Editing an antibody Fv against Maribacter thioredoxin

The target was thioredoxin from Maribacter: MKKSFKKNIGSDIPSLVHFYANWCTPCKLMTPILEQIEEEMGESLNVVEIDVEAKKKLARRYKIKSLPTLLIFKNGEPLWRQSGMIQKDDIKKAIIEFT

The starting design was an antibody Fv: VH: QVQLQESGPGLVKPSETLSLTCTVSGGSFSSSNDLYGWIRQPPGKGLEWIGSIFVSGGSLYNPSLKSRVTISVDTSKNQFSLKMNSMTAADTAVYYCARLVLVEDSPGSSKETLAIEYWGQGTLVTVSS VL: QSALTQPPSVSGAPGQRVAISCTGSSANTGGINGVHWYQQLPRTAPKLLIYGNSKRPSGVPDRFSGSQSGTSASLVITGLQPEDEADYFCQSLDSDGVNLVFGTGTKVTVL

Residues are numbered sequentially along each chain. Every structure was predicted and every outcome inferred from those predictions, with nothing measured.

The site included a helical stretch of the target from Thr25 to Gln36 and a loop bearing Met85 and Gln87. At the start, heavy-chain Phe54 lay against target Pro26, Leu29 and Met85, while the backbone of CDR-H2 hydrogen-bonded to the loop. CDR-H1 met target Thr25, CDR-H3 covered Thr25, Lys28 and Leu29, and CDR-L3 reached Gln36 and Gln87. From the framework, heavy-chain Lys66 formed a salt bridge with target Asp90.

1. Changing light-chain aspartate 96 to phenylalanine was predicted to be neutral. In CDR-L3, the aspartate had grazed target Ile33 and Gln36, whereas the ring rested against target Lys88. The heavy chain also gained contacts with target Trp23, Thr25 and Lys28, but no net advantage followed, and the starting design remained the incumbent.

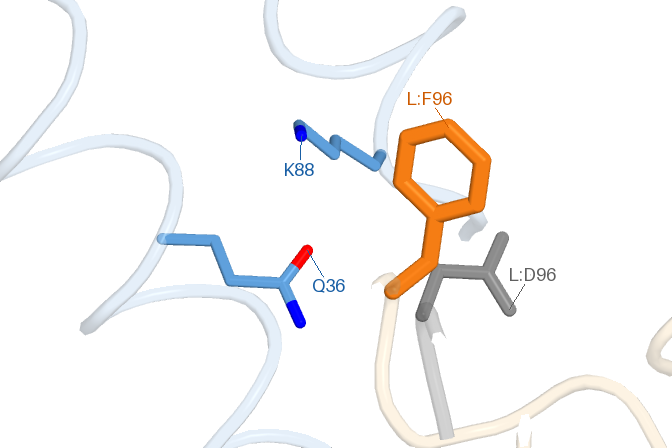
Light-chain aspartate 96 to phenylalanine, with the old side chain in gray, the new one in orange, and target Gln36 and Lys88 in blue. Each close-up shows one of several predicted models, with close polar atoms joined by dashes; the description keeps to bonds found in a majority of the models.

2. The edit of heavy-chain glutamate 112 to valine was predicted to boost binding. This CDR-H3 position exchanged a salt bridge with target Lys28 for packing against Lys28 and Leu29, and light-chain Asp96 gained a salt bridge with target Lys88. A compact nonpolar group probably suited the leucine and the hydrocarbon stem of the lysine. The mutant became the incumbent.

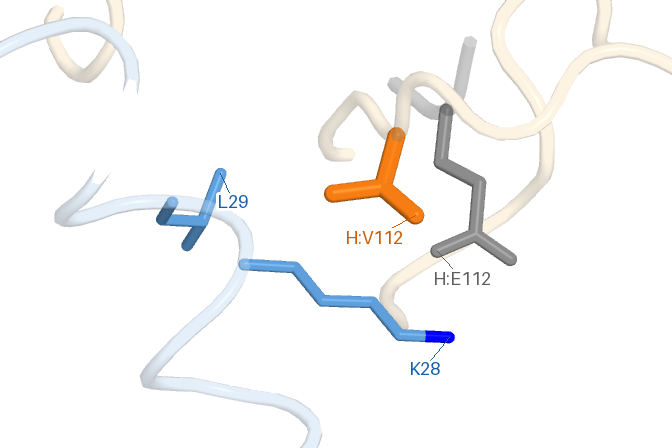
Heavy-chain glutamate 112 to valine, beside target Lys28 and Leu29.

3. Changing heavy-chain asparagine 33 to methionine gave a mutant that was inferior by the score. The asparagine, in CDR-H1, had made glancing contact with target Thr25 and Pro26. The mutant could not be placed reliably on the target, so contacts offered no explanation, although a longer, nonpolar side chain may have fitted poorly. The edit was discarded.

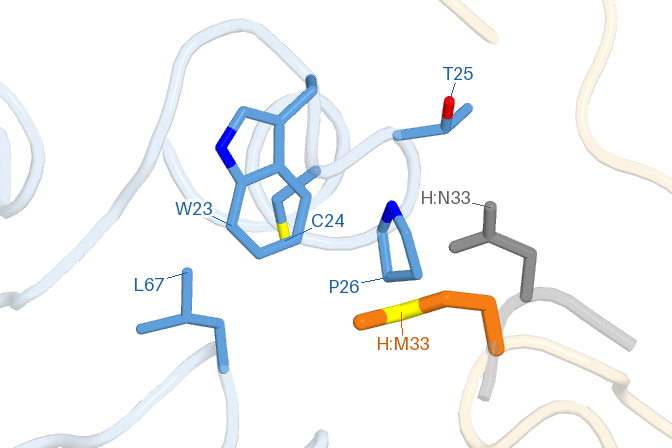
Heavy-chain asparagine 33 to methionine, with target Trp23, Cys24, Thr25, Pro26 and Leu67.

4. The edit of heavy-chain leucine 114 to aspartate was computed to be highly unfavorable. The leucine, in CDR-H3, had packed against target Leu29, and the mutant yielded no dependable binding geometry. A carboxylate is costly to remove from water, and a hydrophobic neighbor would presumably have offered nothing in return. Leucine was retained.

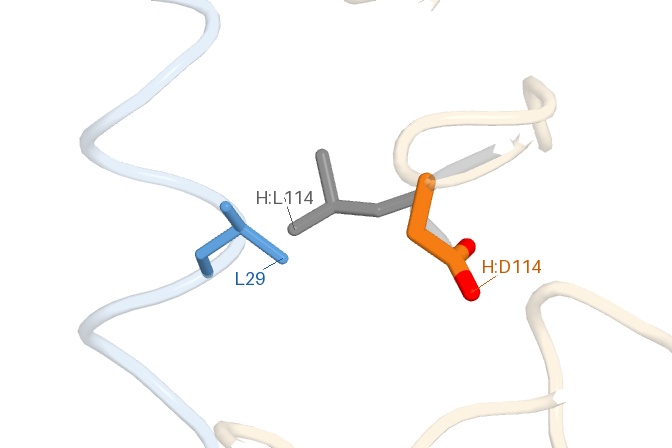
Heavy-chain leucine 114 to aspartate near target Leu29, with the mutant superimposed on the earlier design's pose.

5. Changing heavy-chain serine 110 to arginine left predicted binding essentially unchanged. The CDR-H3 serine had lacked a stable partner, while arginine reached target Thr31 and formed a salt bridge with Glu49. Heavy-chain Asn33 also bonded to the backbone of target Thr25, and heavy-chain Glu104 paired with target Lys28. The cost of ordering and desolvating a long, charged side chain may have offset these gains. The incumbent stood.

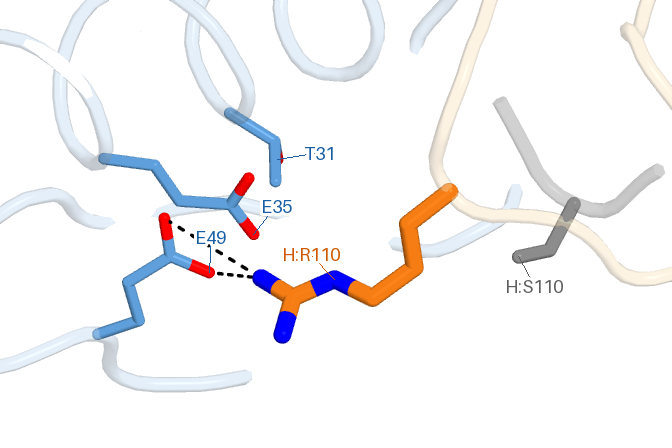
Heavy-chain serine 110 to arginine near target Thr31, Glu35 and Glu49, with the old binder superimposed on the new pose.

6. A mutant combining heavy-chain asparagine 33 to serine with heavy-chain valine 112 to tryptophan was far less likely to bind, by the model. The asparagine had brushed target Thr25 and Pro26, and the valine had sat against Lys28 and Leu29. No trustworthy complex emerged for the mutant, which was dropped. Tryptophan may have been too bulky, but its effect could not be separated from that of serine.

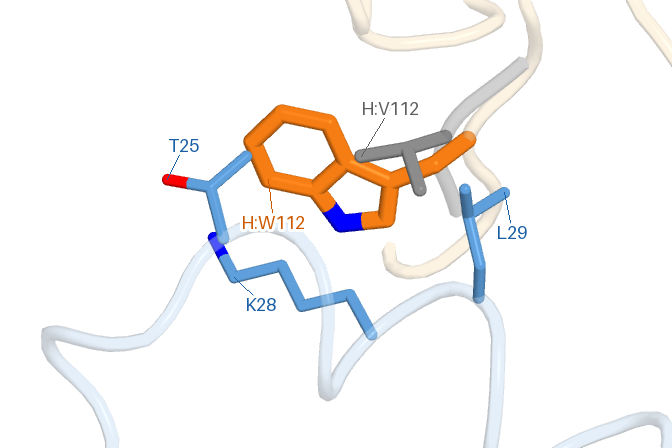
Heavy-chain valine 112 to tryptophan near target Thr25, Lys28 and Leu29, with the mutant superimposed on the earlier design's pose.

7. Together, heavy-chain leucine 60 to methionine and heavy-chain tyrosine 61 to serine were predicted to be neutral. Both CDR-H2 positions kept their contacts with target Gln87: methionine packed as leucine had, and serine preserved the backbone hydrogen bond. A bond made through the main chain can survive a change of side chain, which may explain the tolerance. Neither edit was kept.

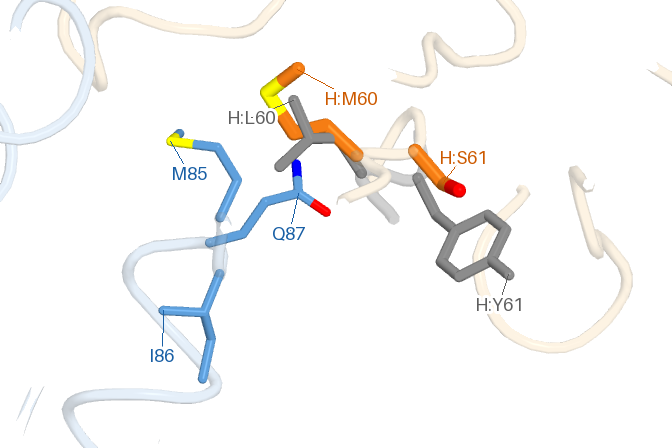
Heavy-chain leucine 60 to methionine and tyrosine 61 to serine, with target Met85, Ile86 and Gln87.

8. Changing light-chain glycine 97 to leucine was computed to be favorable. The CDR-L3 glycine had only skimmed target Leu29 and Gln36, whereas leucine settled against Pro32 and Gln36. Covering this helical surface apparently outweighed the loss of the salt bridge between light-chain Asp96 and target Lys88. The edit was carried forward.

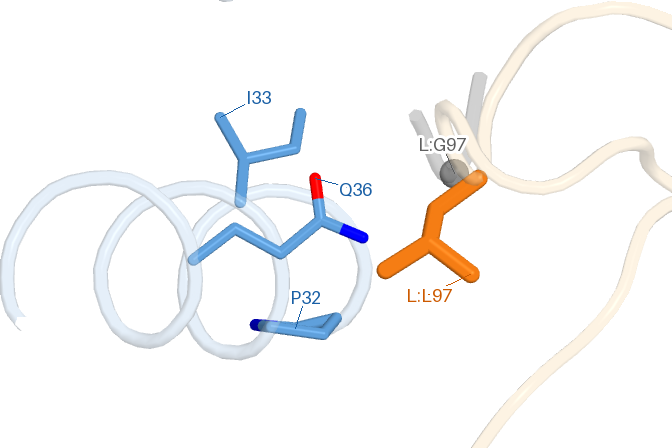
Light-chain glycine 97 to leucine, beside target Pro32, Ile33 and Gln36.

9. The edit of heavy-chain glycine 57 to alanine produced a mutant superior by the score. In the incumbent, this CDR-H2 glycine had no persistent contact. Alanine packed against target Pro26 and restored the main-chain hydrogen bond to Met85 seen in the starting design. Its methyl group may have both filled a small gap and steadied the backbone. This mutant became the incumbent.

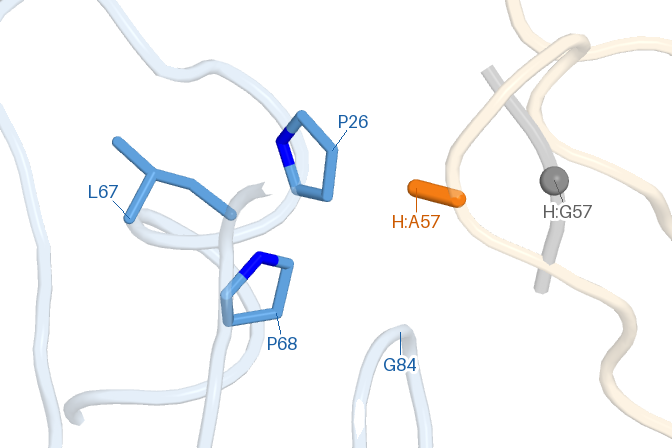
Heavy-chain glycine 57 to alanine near target Pro26, Leu67, Pro68 and Gly84, with the old binder superimposed on the new pose.

10. Changing heavy-chain leucine 102 to serine was predicted to diminish binding. The CDR-H3 leucine had spanned target Thr25, Lys28 and Leu29, but serine scarcely reached Thr25. Target Lys28 gained packing from heavy-chain Val112 while losing the salt bridge it had by then formed with heavy-chain Glu104. Serine was probably too small and polar to cover the patch, and leucine stayed.

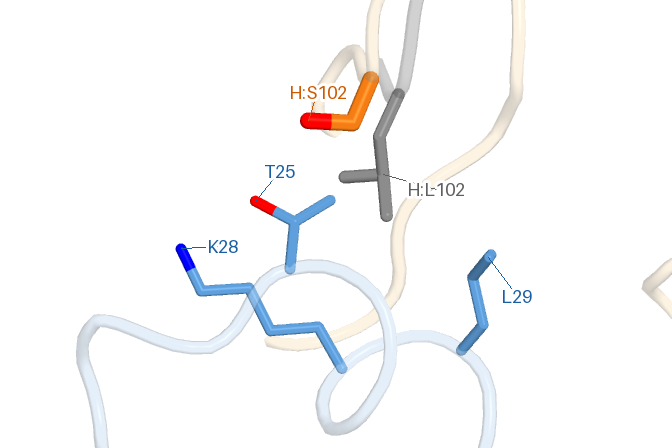
Heavy-chain leucine 102 to serine, with target Thr25, Lys28 and Leu29.

11. The edit of heavy-chain phenylalanine 54 to isoleucine was predicted to be strongly deleterious. The CDR-H2 ring had bridged target Pro26 and Leu29 in the helix and Met85 in the loop, whereas isoleucine touched only Pro26. Hydrophobic character alone seemed insufficient without the breadth of the ring. The mutant was rejected.

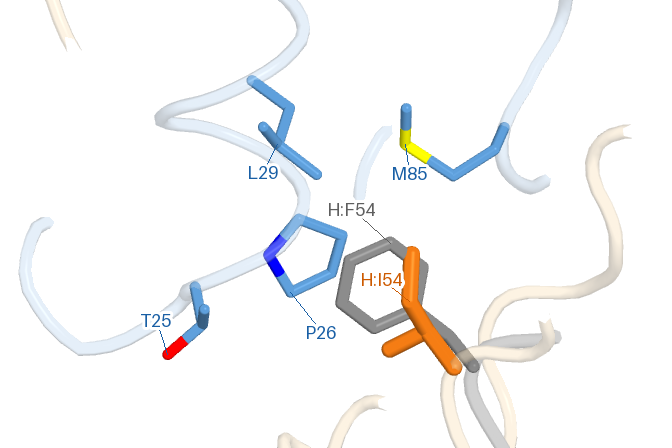
Heavy-chain phenylalanine 54 to isoleucine, beside target Thr25, Pro26, Leu29 and Met85.

12. Pairing heavy-chain asparagine 33 to aspartate with light-chain asparagine 99 to serine made the design more likely to bind, by the model. Where asparagine had merely brushed target Thr25, aspartate packed against it and hydrogen-bonded to both its backbone and its side chain. In CDR-L3, the serine gave up a hydrogen bond to target Gln87 and found no lasting replacement. A carboxylate suits the exposed amide groups at the start of a helix, so aspartate plausibly helped, but neither edit was tested alone. Both entered the incumbent.

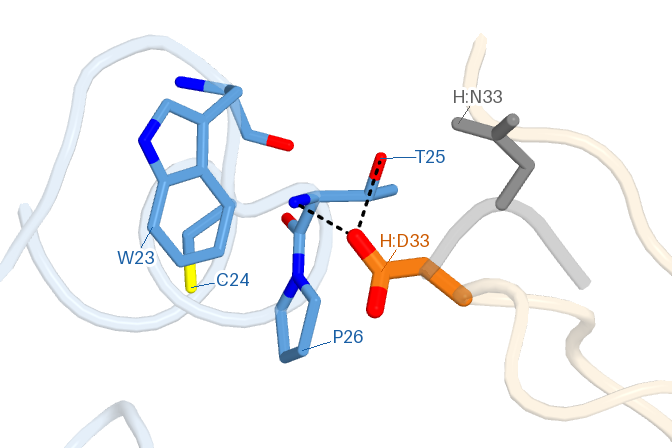
Heavy-chain asparagine 33 to aspartate, with target Trp23, Cys24, Thr25 and Pro26.

13. Changing heavy-chain phenylalanine 54 to methionine gave a mutant far inferior by the score. Like isoleucine, methionine kept target Pro26 but lost Leu29 and Met85. Heavy-chain Leu102 and Val112 gained packing on the helix, but heavy-chain Asp33 and light-chain Val98 lost theirs, and heavy-chain Glu104 lost its salt bridge. A flexible side chain was apparently no substitute for the flat ring either, and phenylalanine was retained.

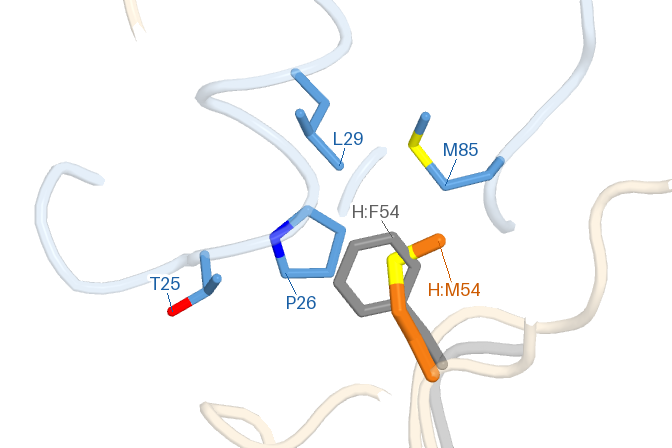
Heavy-chain phenylalanine 54 to methionine, beside target Thr25, Pro26, Leu29 and Met85.

14. The edit of light-chain isoleucine 32 to glycine was computed to make little difference. Neither residue at this CDR-L1 position engaged the target consistently, which probably explained the indifference. The incumbent was unchanged.

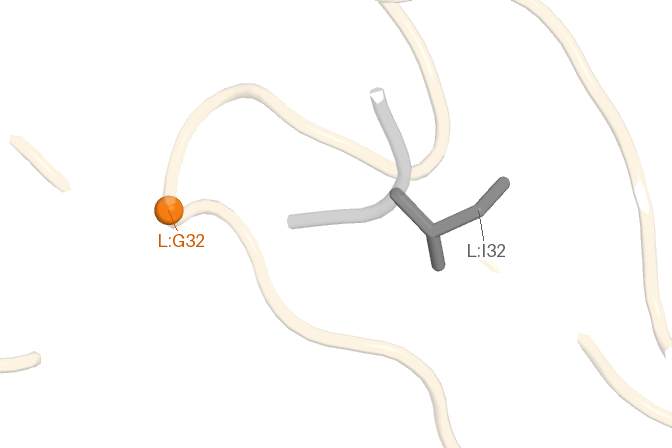
Light-chain isoleucine 32 to glycine, with the old binder superimposed on the new pose and no target residue near enough to draw.

15. Changing light-chain leucine 97 to glutamine was predicted to be deleterious. Leucine had covered target Pro32, Ile33 and Gln36, whereas glutamine made a backbone hydrogen bond to Gln87. The heavy chain gained contacts with target Lys28, Leu29 and Gln87 but lost its Glu104 salt bridge. Light-chain Ser95 lost its bond to target Gln36, and light-chain Val98 its packing on Gln87. The helical patch seemed to prefer a nonpolar partner, and the edit was discarded.

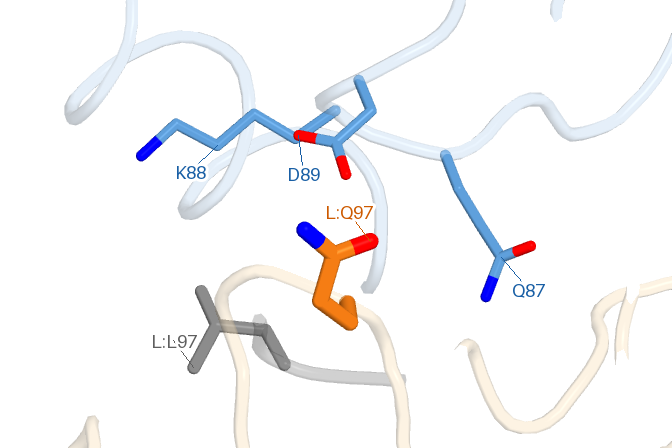
Light-chain leucine 97 to glutamine near target Gln87, Lys88 and Asp89, with the old binder superimposed on the new pose.

The best design overall was the mutant from step 12: VH: QVQLQESGPGLVKPSETLSLTCTVSGGSFSSSDDLYGWIRQPPGKGLEWIGSIFVSAGSLYNPSLKSRVTISVDTSKNQFSLKMNSMTAADTAVYYCARLVLVEDSPGSSKVTLAIEYWGQGTLVTVSS VL: QSALTQPPSVSGAPGQRVAISCTGSSANTGGINGVHWYQQLPRTAPKLLIYGNSKRPSGVPDRFSGSQSGTSASLVITGLQPEDEADYFCQSLDSDLVSLVFGTGTKVTVL

It differed from the start by heavy-chain Asp33, Ala57 and Val112 and light-chain Leu97 and Ser99. It was far superior to the starting design by the score, and its interface was predicted with confidence.

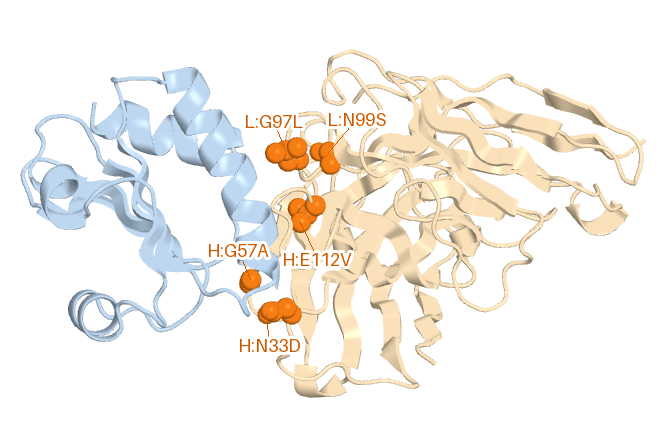
The final complex, with the target in pale blue, the binder in pale orange, and side chains that differ from the start as orange spheres.

Against this target, the predictions favored nonpolar cover from Pro26 to Ile33 and across to Met85. That meant an aromatic ring at heavy-chain 54, leucines at heavy-chain 102 and 114 and light-chain 97, a compact valine at heavy-chain 112 and a small alanine at heavy-chain 57. Polar contacts bordered this core. The CDR-H2 backbone bonded to target Met85 and Gln87, heavy-chain Glu104 and Lys66 paired with target Lys28 and Asp90, and heavy-chain Asp33, favored as part of a double edit, bonded to target Thr25. The predictions argued against replacing the ring with isoleucine or methionine, putting polar or charged groups in place of those leucines, or placing methionine at heavy-chain 33. New contacts at the margins brought no computed advantage.